Editing a nanobody against an SDR family oxidoreductase

An arginine in a glycine-rich loop marks the site that this nanobody is modelled to cover on its target, an SDR family oxidoreductase from Enterobacteriaceae. All structures and outcomes here are computed, with no measured affinities behind them.

Target sequence: MQQQTSPAKVWFITGAARGIGLSLARQLLARGDTVAATSRTLTSLRQVFGDDNARLLALEVDLVNEVSVQKAINSTIAAFGHIDCVVNNAGYGQQGTIEALTDSELRRNFDVNVFAPLHVLRHALPHMRTRRSGHIFNVASIVGFQGGYAGWGSYVASKFALAGLTETLAAELAELNIRATVVYPGPCAPGSCRRRRWSWPSAQSLIIPKLRPRWTSI

Starting nanobody: QVQLQESGGGLVQPGGSLRLSCSASGSTSGIDDMGWYRQALGKQRELVANIISDFITDYIDSVKGRFTISRDNAKNMVYLQMNSLKPEDTAVYFCNAIAANPERPDDGYMYWGQGTQVTVSS

Here is the predicted structure of the unmutated complex.
């Protein structure tokens, strides 16, 4: 069992009502950190977190609406004084062959998986810049560096785009003591790390080493 | 629209093992999270283990190292291997799933099974 030995941190996590966002939020709360958790509805957040946790701020956010995102960031800062970490986790997979995908399906997939993270960054980064402190985690997928998945082209493209934007952002933020990390959730390689368990001790534990050596197969 | 059915509960001696299974049926294509909660007599329902896709796992501290969650996405099955069982593990174990909301992908619908009793006693 890991113990928190550093100062507690404030996290802003999108898509926290299910999946990786929920798992991460639960682990952070358990170790004593503070979480602003977003979902499209408060009902979905209350189902998984309940109503009575002083370290959790449940936020109803329409991520494709930049004003809604701005309000959520401002509410987090008002409640907790600052934001240490942002996790852009909300996203979805759009199924369809390249030939069959409509323009509106592609655009909606990018609105959520690519442009919504940019809304969050646009409103969180000025605060982190002033503090010269922060860490951005953009959650991609194993398909974000491996594009051989027929019928998932929109989703694959959106995760490649997010990864590329994050790498550029990391370079832009380096002198500001702000980090940006692409997270590729996936199993660990046999013999290189433990496969049965995932927990949150650092940004490096969110990057699965097995996937990096396999990148050339894309 | 999702139905969850647990199996594998029973009576076991301390130090023994059980394997719980849960099948999901119905509109299962949107299920991302599957897991297990438990409720001991007179206690609130608590998370035991959760698995996302088939590789990201989360456990409460009291079961780490003893319980293993796994999932077969092709069969829509989730399993909980429970080793080194203790009397404090006695509870009704519920299968749980969270399915994506197609219209709001960052929301979820939570579903529950009926529960299966696990009793650990000498």
């Amino acid at each position: 069992m890991q113990q928190q030995t550093s100062p507690a941190k404030v996290w802003f996590i999108t898509g926290a009502a299910r999946g990786i966002g929920l798992s991460l939020a639960r682990q952070l709360l358990a170790r004593g950190d503070t979480v602003a958790a977003t979902s499209r509805t408060l009902t979905s957040l209350r189902q998984v977190f309940g109503d009575d946790n002083a370290r959790l701020l449940a936020l109803e956010v329409d991520l494709v609406n930049e004003v809604s995102v701005q309000k959520a960031i401002n509410s987090t800062i008002a409640a907790f004084g600052h934001i240490d970490c942002v996790v852009n986790n909300a996203g979805y997979g759009q199924q369809g062959t390249i030939e069959a995908l409509t323009d509106s399906e592609l655009r909606r997939n990018f609105d959520v998986n690519v442009f919504a993270p940019l809304h969050v960054l646009r409103h969180a980064l000025p605060h982190m810049r002033t503090r010269r402190s922060g860490h951005i985690f953009n959650v991609a997928s194993i398909v974000g560096f491996q594009g051989g998945y027929a019928g998932w082209g929109s989703y694959v493209a959106s995760k490649f785009a997010l990864a590329g934007l994050t790498e550029t952002l990391a370079a832009e933020l380096a002198e500001l003591n702000i980090r940006a990390t692409v997270v590729y959730p996936g199993p660990c390689a046999p013999g290189s790390c433990r496969r049965r368990r995932w927990s949150w001790p650092s940004a490096q534990s969110l990057i699965i080493p097995k996937l990096r050596p396999r990148w050339t197969s894309i | 629209q999702v139905q969850l059915q647990e199996s594998g509960g029973g009576l076991v001696q301390p130090g023994g093992s059980l394997r719980l299974s849960c099948s999901a049926s119905g509109s299962t294509s949107g299920i991302d999270d599957m897991g297990w909660y438990r409720q001991a007599l007179g206690k609130q329902r608590e998370l035991v283990a959760n698995i996302i896709s088939d590789f990201i796992t989360d456990y409460i501290d009291s079961v780490k190292g003893r319980f293993t969650i796994s999932r077969d996405n092709a069969k829509n099955m989730v399993y909980l291997q429970m080793n080194s069982l203790k009397p404090e593990d006695t509870a009704v174990y519920f299968c749980n799933a969270i399915a994506a909301n197609p219209e709001r992908p960052d929301d979820g619908y939570m579903y529950w099974g009926q529960g299966t009793q696990v009793t650990v006693s000498s």

Residues are numbered sequentially along each chain, not by an antibody scheme. Each mutant is made from the incumbent, the best design so far, and compared with it.

The binder's I98 and A100, in CDR3, both rest against that arginine, target R18. Would it bind better or worse after I98L and A100Y? Far worse, by prediction, so the starting design stays. No reliable pose emerges. Crowding around the arginine is plausible, but neither edit can be blamed alone.

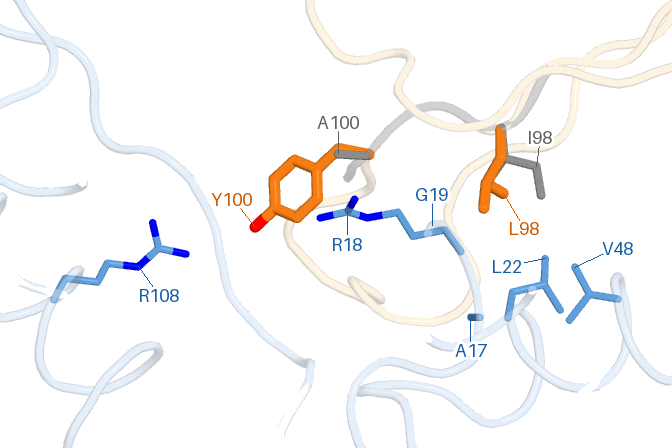
I98L and A100Y, overlaid on the earlier pose near target R18 and L22, with old side chains gray, new ones orange and target residues blue. Here and below, any dashes link polar atoms that lie close in one sampled model; the text goes by what most predictions agree on, which may be fewer bonds.

In CDR2, F55 touches target G186, while I56 meets target I20 and W198. How do F55W and I56L change affinity? They are predicted to raise it, and this mutant becomes the incumbent. W55 spreads across target P185, G186, P187 and W198, while L56 keeps the old contacts and adds target S23. Broader coverage of this largely nonpolar patch probably explains the pair's gain.

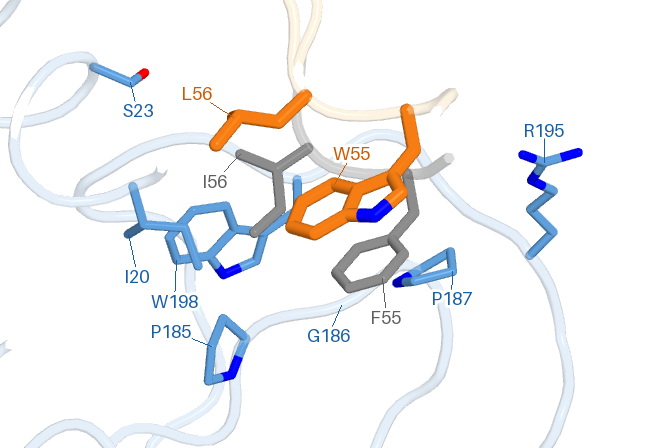
F55W and I56L beside target I20, S23, P185 to P187 and W198.

Y109, in CDR3, has no lasting contact with the target. If Y109D were made, would you call the result a stronger or weaker binder? Stronger, as modelled, and the edit is kept. D109 has no steady partner either, but binder Y37, Q44 and D58 gain contacts with target V48, D52 and R26, respectively, while some others lapse. Any benefit seems indirect.

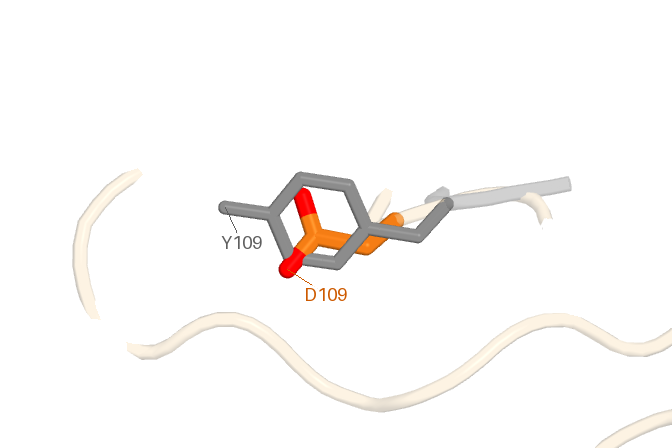
Y109D, with no target residue close enough to draw.

The CDR3 residue P102 only grazes target R108. If P102D were made, would binding suffer? Yes, it is expected to, and the incumbent stands. D102 gains a backbone hydrogen bond to target R108, but contacts with target R40, D52 and P185 are lost elsewhere. Proline's rigidity may help shape the loop.

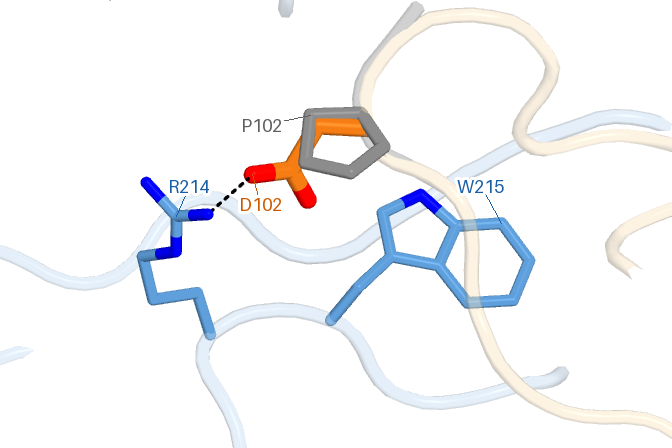
P102D with target R214 and W215.

D54, in CDR2, has no steady partner, and G108, in CDR3, brushes target R18. Would the nanobody bind better or worse after D54N and G108A? Worse, the prediction says, so both are dropped. N54 remains unengaged and A108 settles against target A17 and R18, while binder L56 loses target W198. The added methyl may nudge the loop, though its effect is not isolated.

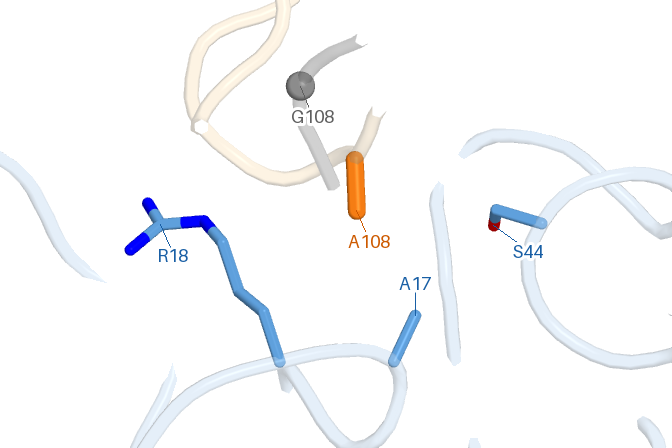
G108A among target A17, R18 and S44.

D107, in CDR3, hydrogen-bonds to target S39, T41 and S44 and lies against target R40. How does D107H change affinity? It sharply lowers predicted affinity and is discarded. The mutant finds no dependable pose. A compact carboxylate suits this cluster of hydroxyl and backbone donors, and a bulkier, mostly neutral ring probably cannot replace it.

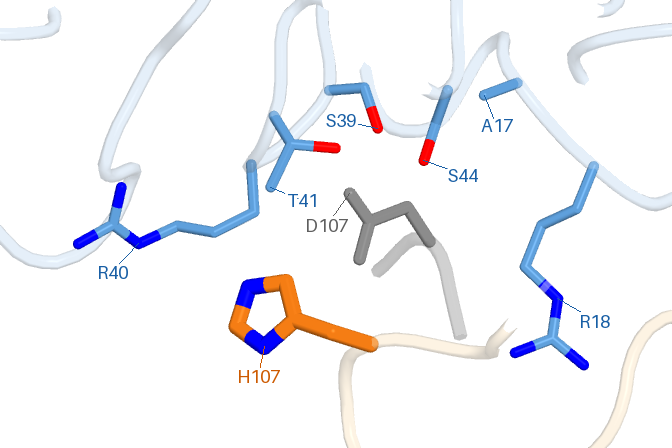
D107H, overlaid on the earlier pose, with target S39, R40, T41 and S44.

I52, in CDR2, sits on target G19, and E103, in CDR3, skims target R108. Would you call the mutant with I52V and E103R a stronger or weaker binder? Stronger, by computation, and it takes over as incumbent. V52 still meets target G19, and R103 has no stable contact. The pose shifts, restoring contacts from binder D33, Y37 and L56 to target R18, R26 and S23, respectively, and giving up those gained with Y109D. The smaller valine may allow better seating, but either edit could be responsible.

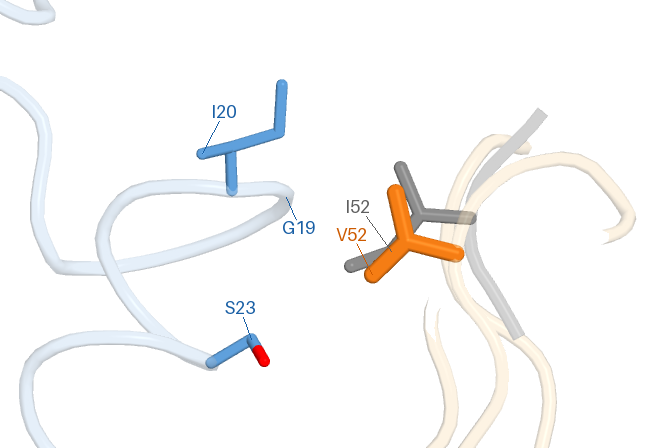
I52V near target G19, I20 and S23.

D32, in CDR1, now lightly touches target R18 and G19, and binder I98 just reaches target A17, R18, L22 and V48. Would binding suffer with D32G and I98M? Yes, heavily in the prediction, and neither is kept. G32 has no steady partner, and M98 presses on target R18, L22 and V48. Binder G108 loses backbone hydrogen bonds to target S44 and Q47, suggesting that the extra packing comes with a displaced CDR3.

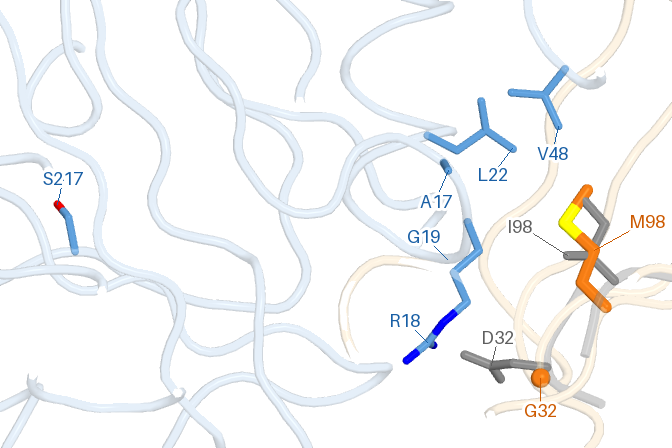
D32G and I98M with target R18, G19, L22 and V48.

D33, in CDR1, leans on target R18 and hydrogen-bonds to the backbone of target G19. Would the nanobody bind better or worse after D33T? Worse, as computed, so aspartate stays. T33 keeps the hydrogen bond but loses the arginine, and binder G108 loses its bond to target Q47. A negative charge beside the arginine probably helps.

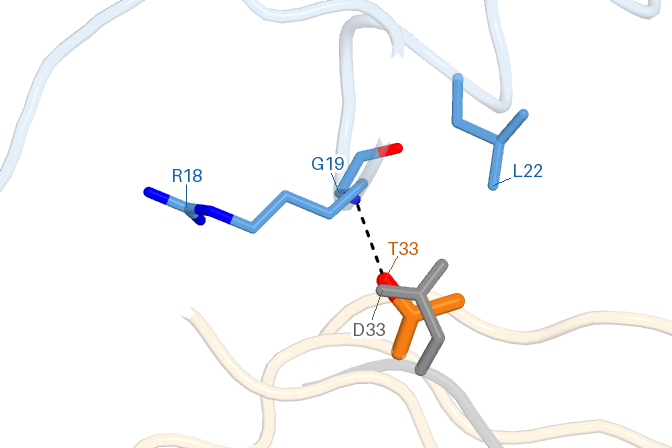
D33T beside target R18, G19 and L22.

Binder L56 lies against target I20 and S23, while the backbone of binder G108 bonds to target S44 and Q47. How do L56M and G108S change affinity? They are predicted to lower it greatly, leaving the incumbent in place. M56 adds target W198. S108 bonds to target R18 in place of its former partners, and binder D106 lets go of target S39. As with alanine, a side chain at binder position 108 may disturb the loop, though methionine could contribute.

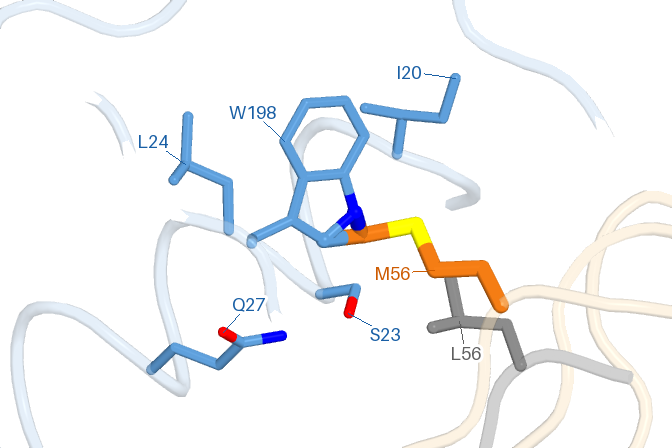
L56M with target I20, S23 and W198.

Binder R104 rests on target R40, and binder D107 bonds to target S39, R40, T41 and S44. Would R104K with D107W make a stronger or weaker binder? A much weaker one is predicted, and both edits are dropped. No trustworthy pose forms. Lysine preserves the charge, so the likelier cause is a large indole in a small polar pocket.

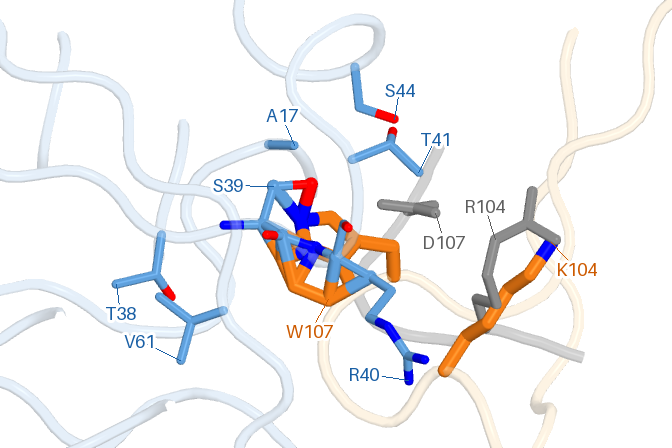
R104K and D107W near target S39, R40, T41 and S44.

D106, in CDR3, touches target S39 and bonds to it through its own backbone, next to binder D107's hydrogen-bond network. If D106Q and D107Q were made, would binding suffer? Yes, severely as modelled, so both aspartates remain. Q106 reaches target G15, T38, S39, V61 and L63, but Q107 merely rests on target T41 and S44. The new contacts apparently cannot repay the lost hydrogen bonds and charges.

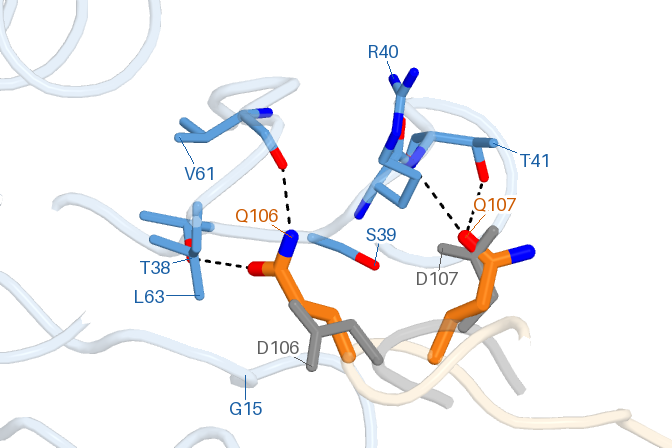
D106Q and D107Q with target T38 to T41, V61 and L63.

Binder L56 covers target I20 and S23, and binder D107 grips the target loop around T41. Would the nanobody bind better or worse after L56Y and D107Y? Far worse, according to the prediction, and the incumbent holds. There is no credible pose to inspect. Losing the aspartate could suffice, so little is learned about L56Y.

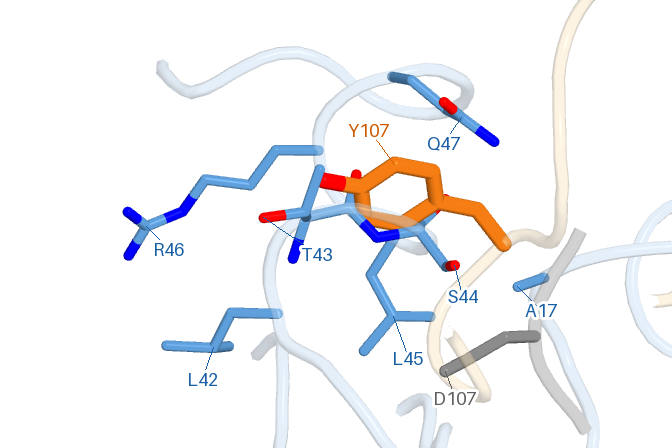
D107Y, overlaid on the earlier pose, near target A17 and L42 to Q47.

Binder V52 contacts target G19, and binder D107 engages the hydroxyls of target S39, T41 and S44. How do V52F and D107N change affinity? Computed affinity falls steeply, and neither is carried forward. The pose moves, with F52 still on target G19 and N107 bonded only to target T41. Asparagine nearly matches aspartate in size, hinting that charge matters, although phenylalanine's bulk may also hurt.

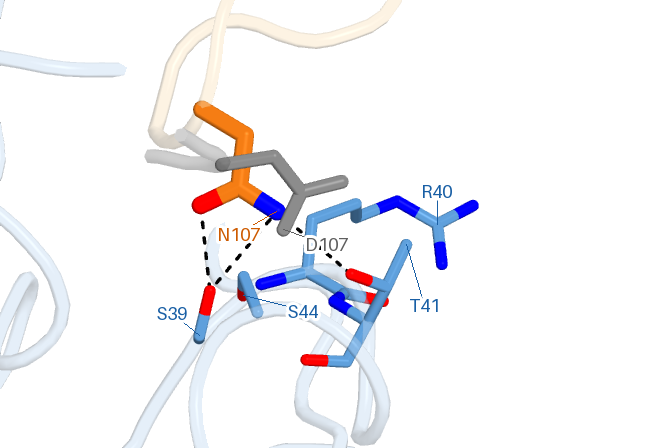
D107N among target S39, R40, T41 and S44.

In CDR3, M110 lies on target Q47, and D107 fills the polar pocket beside target S44. Would you call the mutant with D107A and M110A a stronger or weaker binder? Much weaker, by prediction, so it is set aside. Both alanines scarcely reach the target, the pose shifts, and binder G108 loses its backbone bonds. Small side chains avoid crowding but presumably leave the loop poorly anchored.

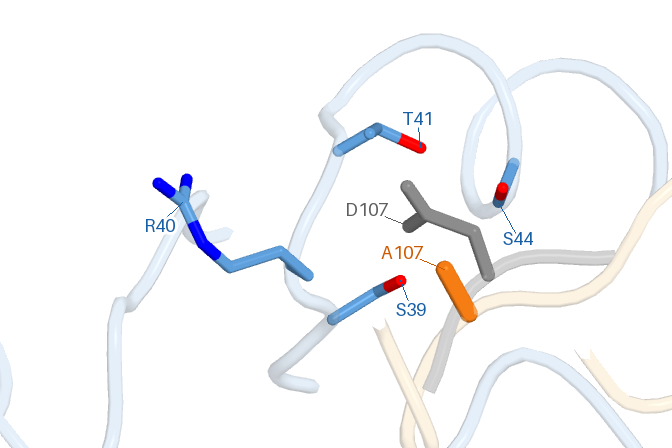
D107A with target S39, R40, T41 and S44.

Binder W55 covers target P185 to P187, and its neighbour L56 meets target I20 and S23. If W55F and L56F were made, would binding suffer? Yes, it is expected to, and the incumbent remains. Both phenylalanines keep those partners, but the pose moves. Binder D33 gains a salt bridge to target R18, while binder A100 and P105 lose contacts with that arginine. The local contacts do not explain the decline.

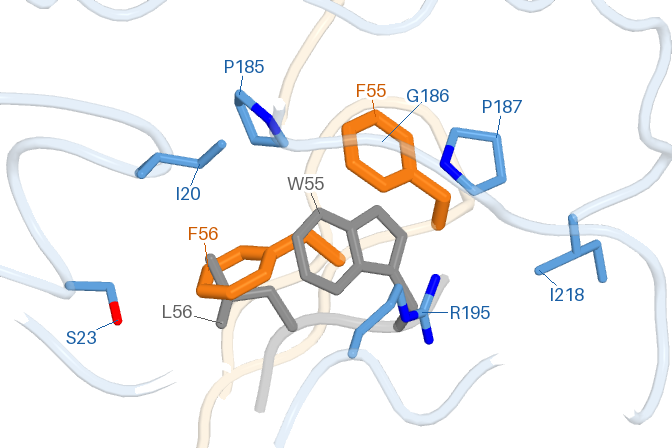
W55F and L56F beside target I20, S23 and P185 to P187.

The best design overall carries I52V, F55W, I56L, E103R and Y109D. It has a confidently modelled interface and is predicted to bind far better than the starting nanobody.

Its sequence: QVQLQESGGGLVQPGGSLRLSCSASGSTSGIDDMGWYRQALGKQRELVANIVSDWLTDYIDSVKGRFTISRDNAKNMVYLQMNSLKPEDTAVYFCNAIAANPRRPDDGDMYWGQGTQVTVSS

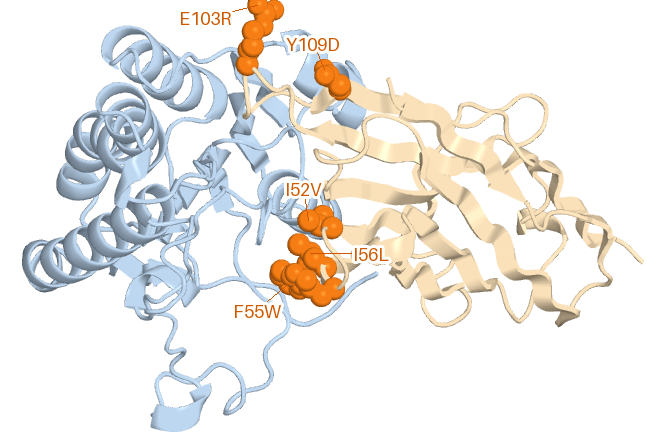
The whole final complex, with the target pale blue, the binder pale orange and side chains that differ from the start as orange spheres.

Above all, the predictions favor aspartate at binder position 107, bonded into the pocket of target S39, R40, T41 and S44. Every mutant replacing it fares far worse, though only histidine is tested alone. They also favor binder D33 beside target R18 and G19, and proline at binder position 102.

On the less certain evidence of paired edits, they favor a binder with compact valine at 52 over target G19, broad tryptophan at 55 over target P185 to P187, leucine at 56 against target I20, and glycine at 108, whose backbone meets target S44 and Q47. They argue against reshaping binder I98 and A100 near the arginine, and against adding contacts at the cost of CDR3's hydrogen bonds.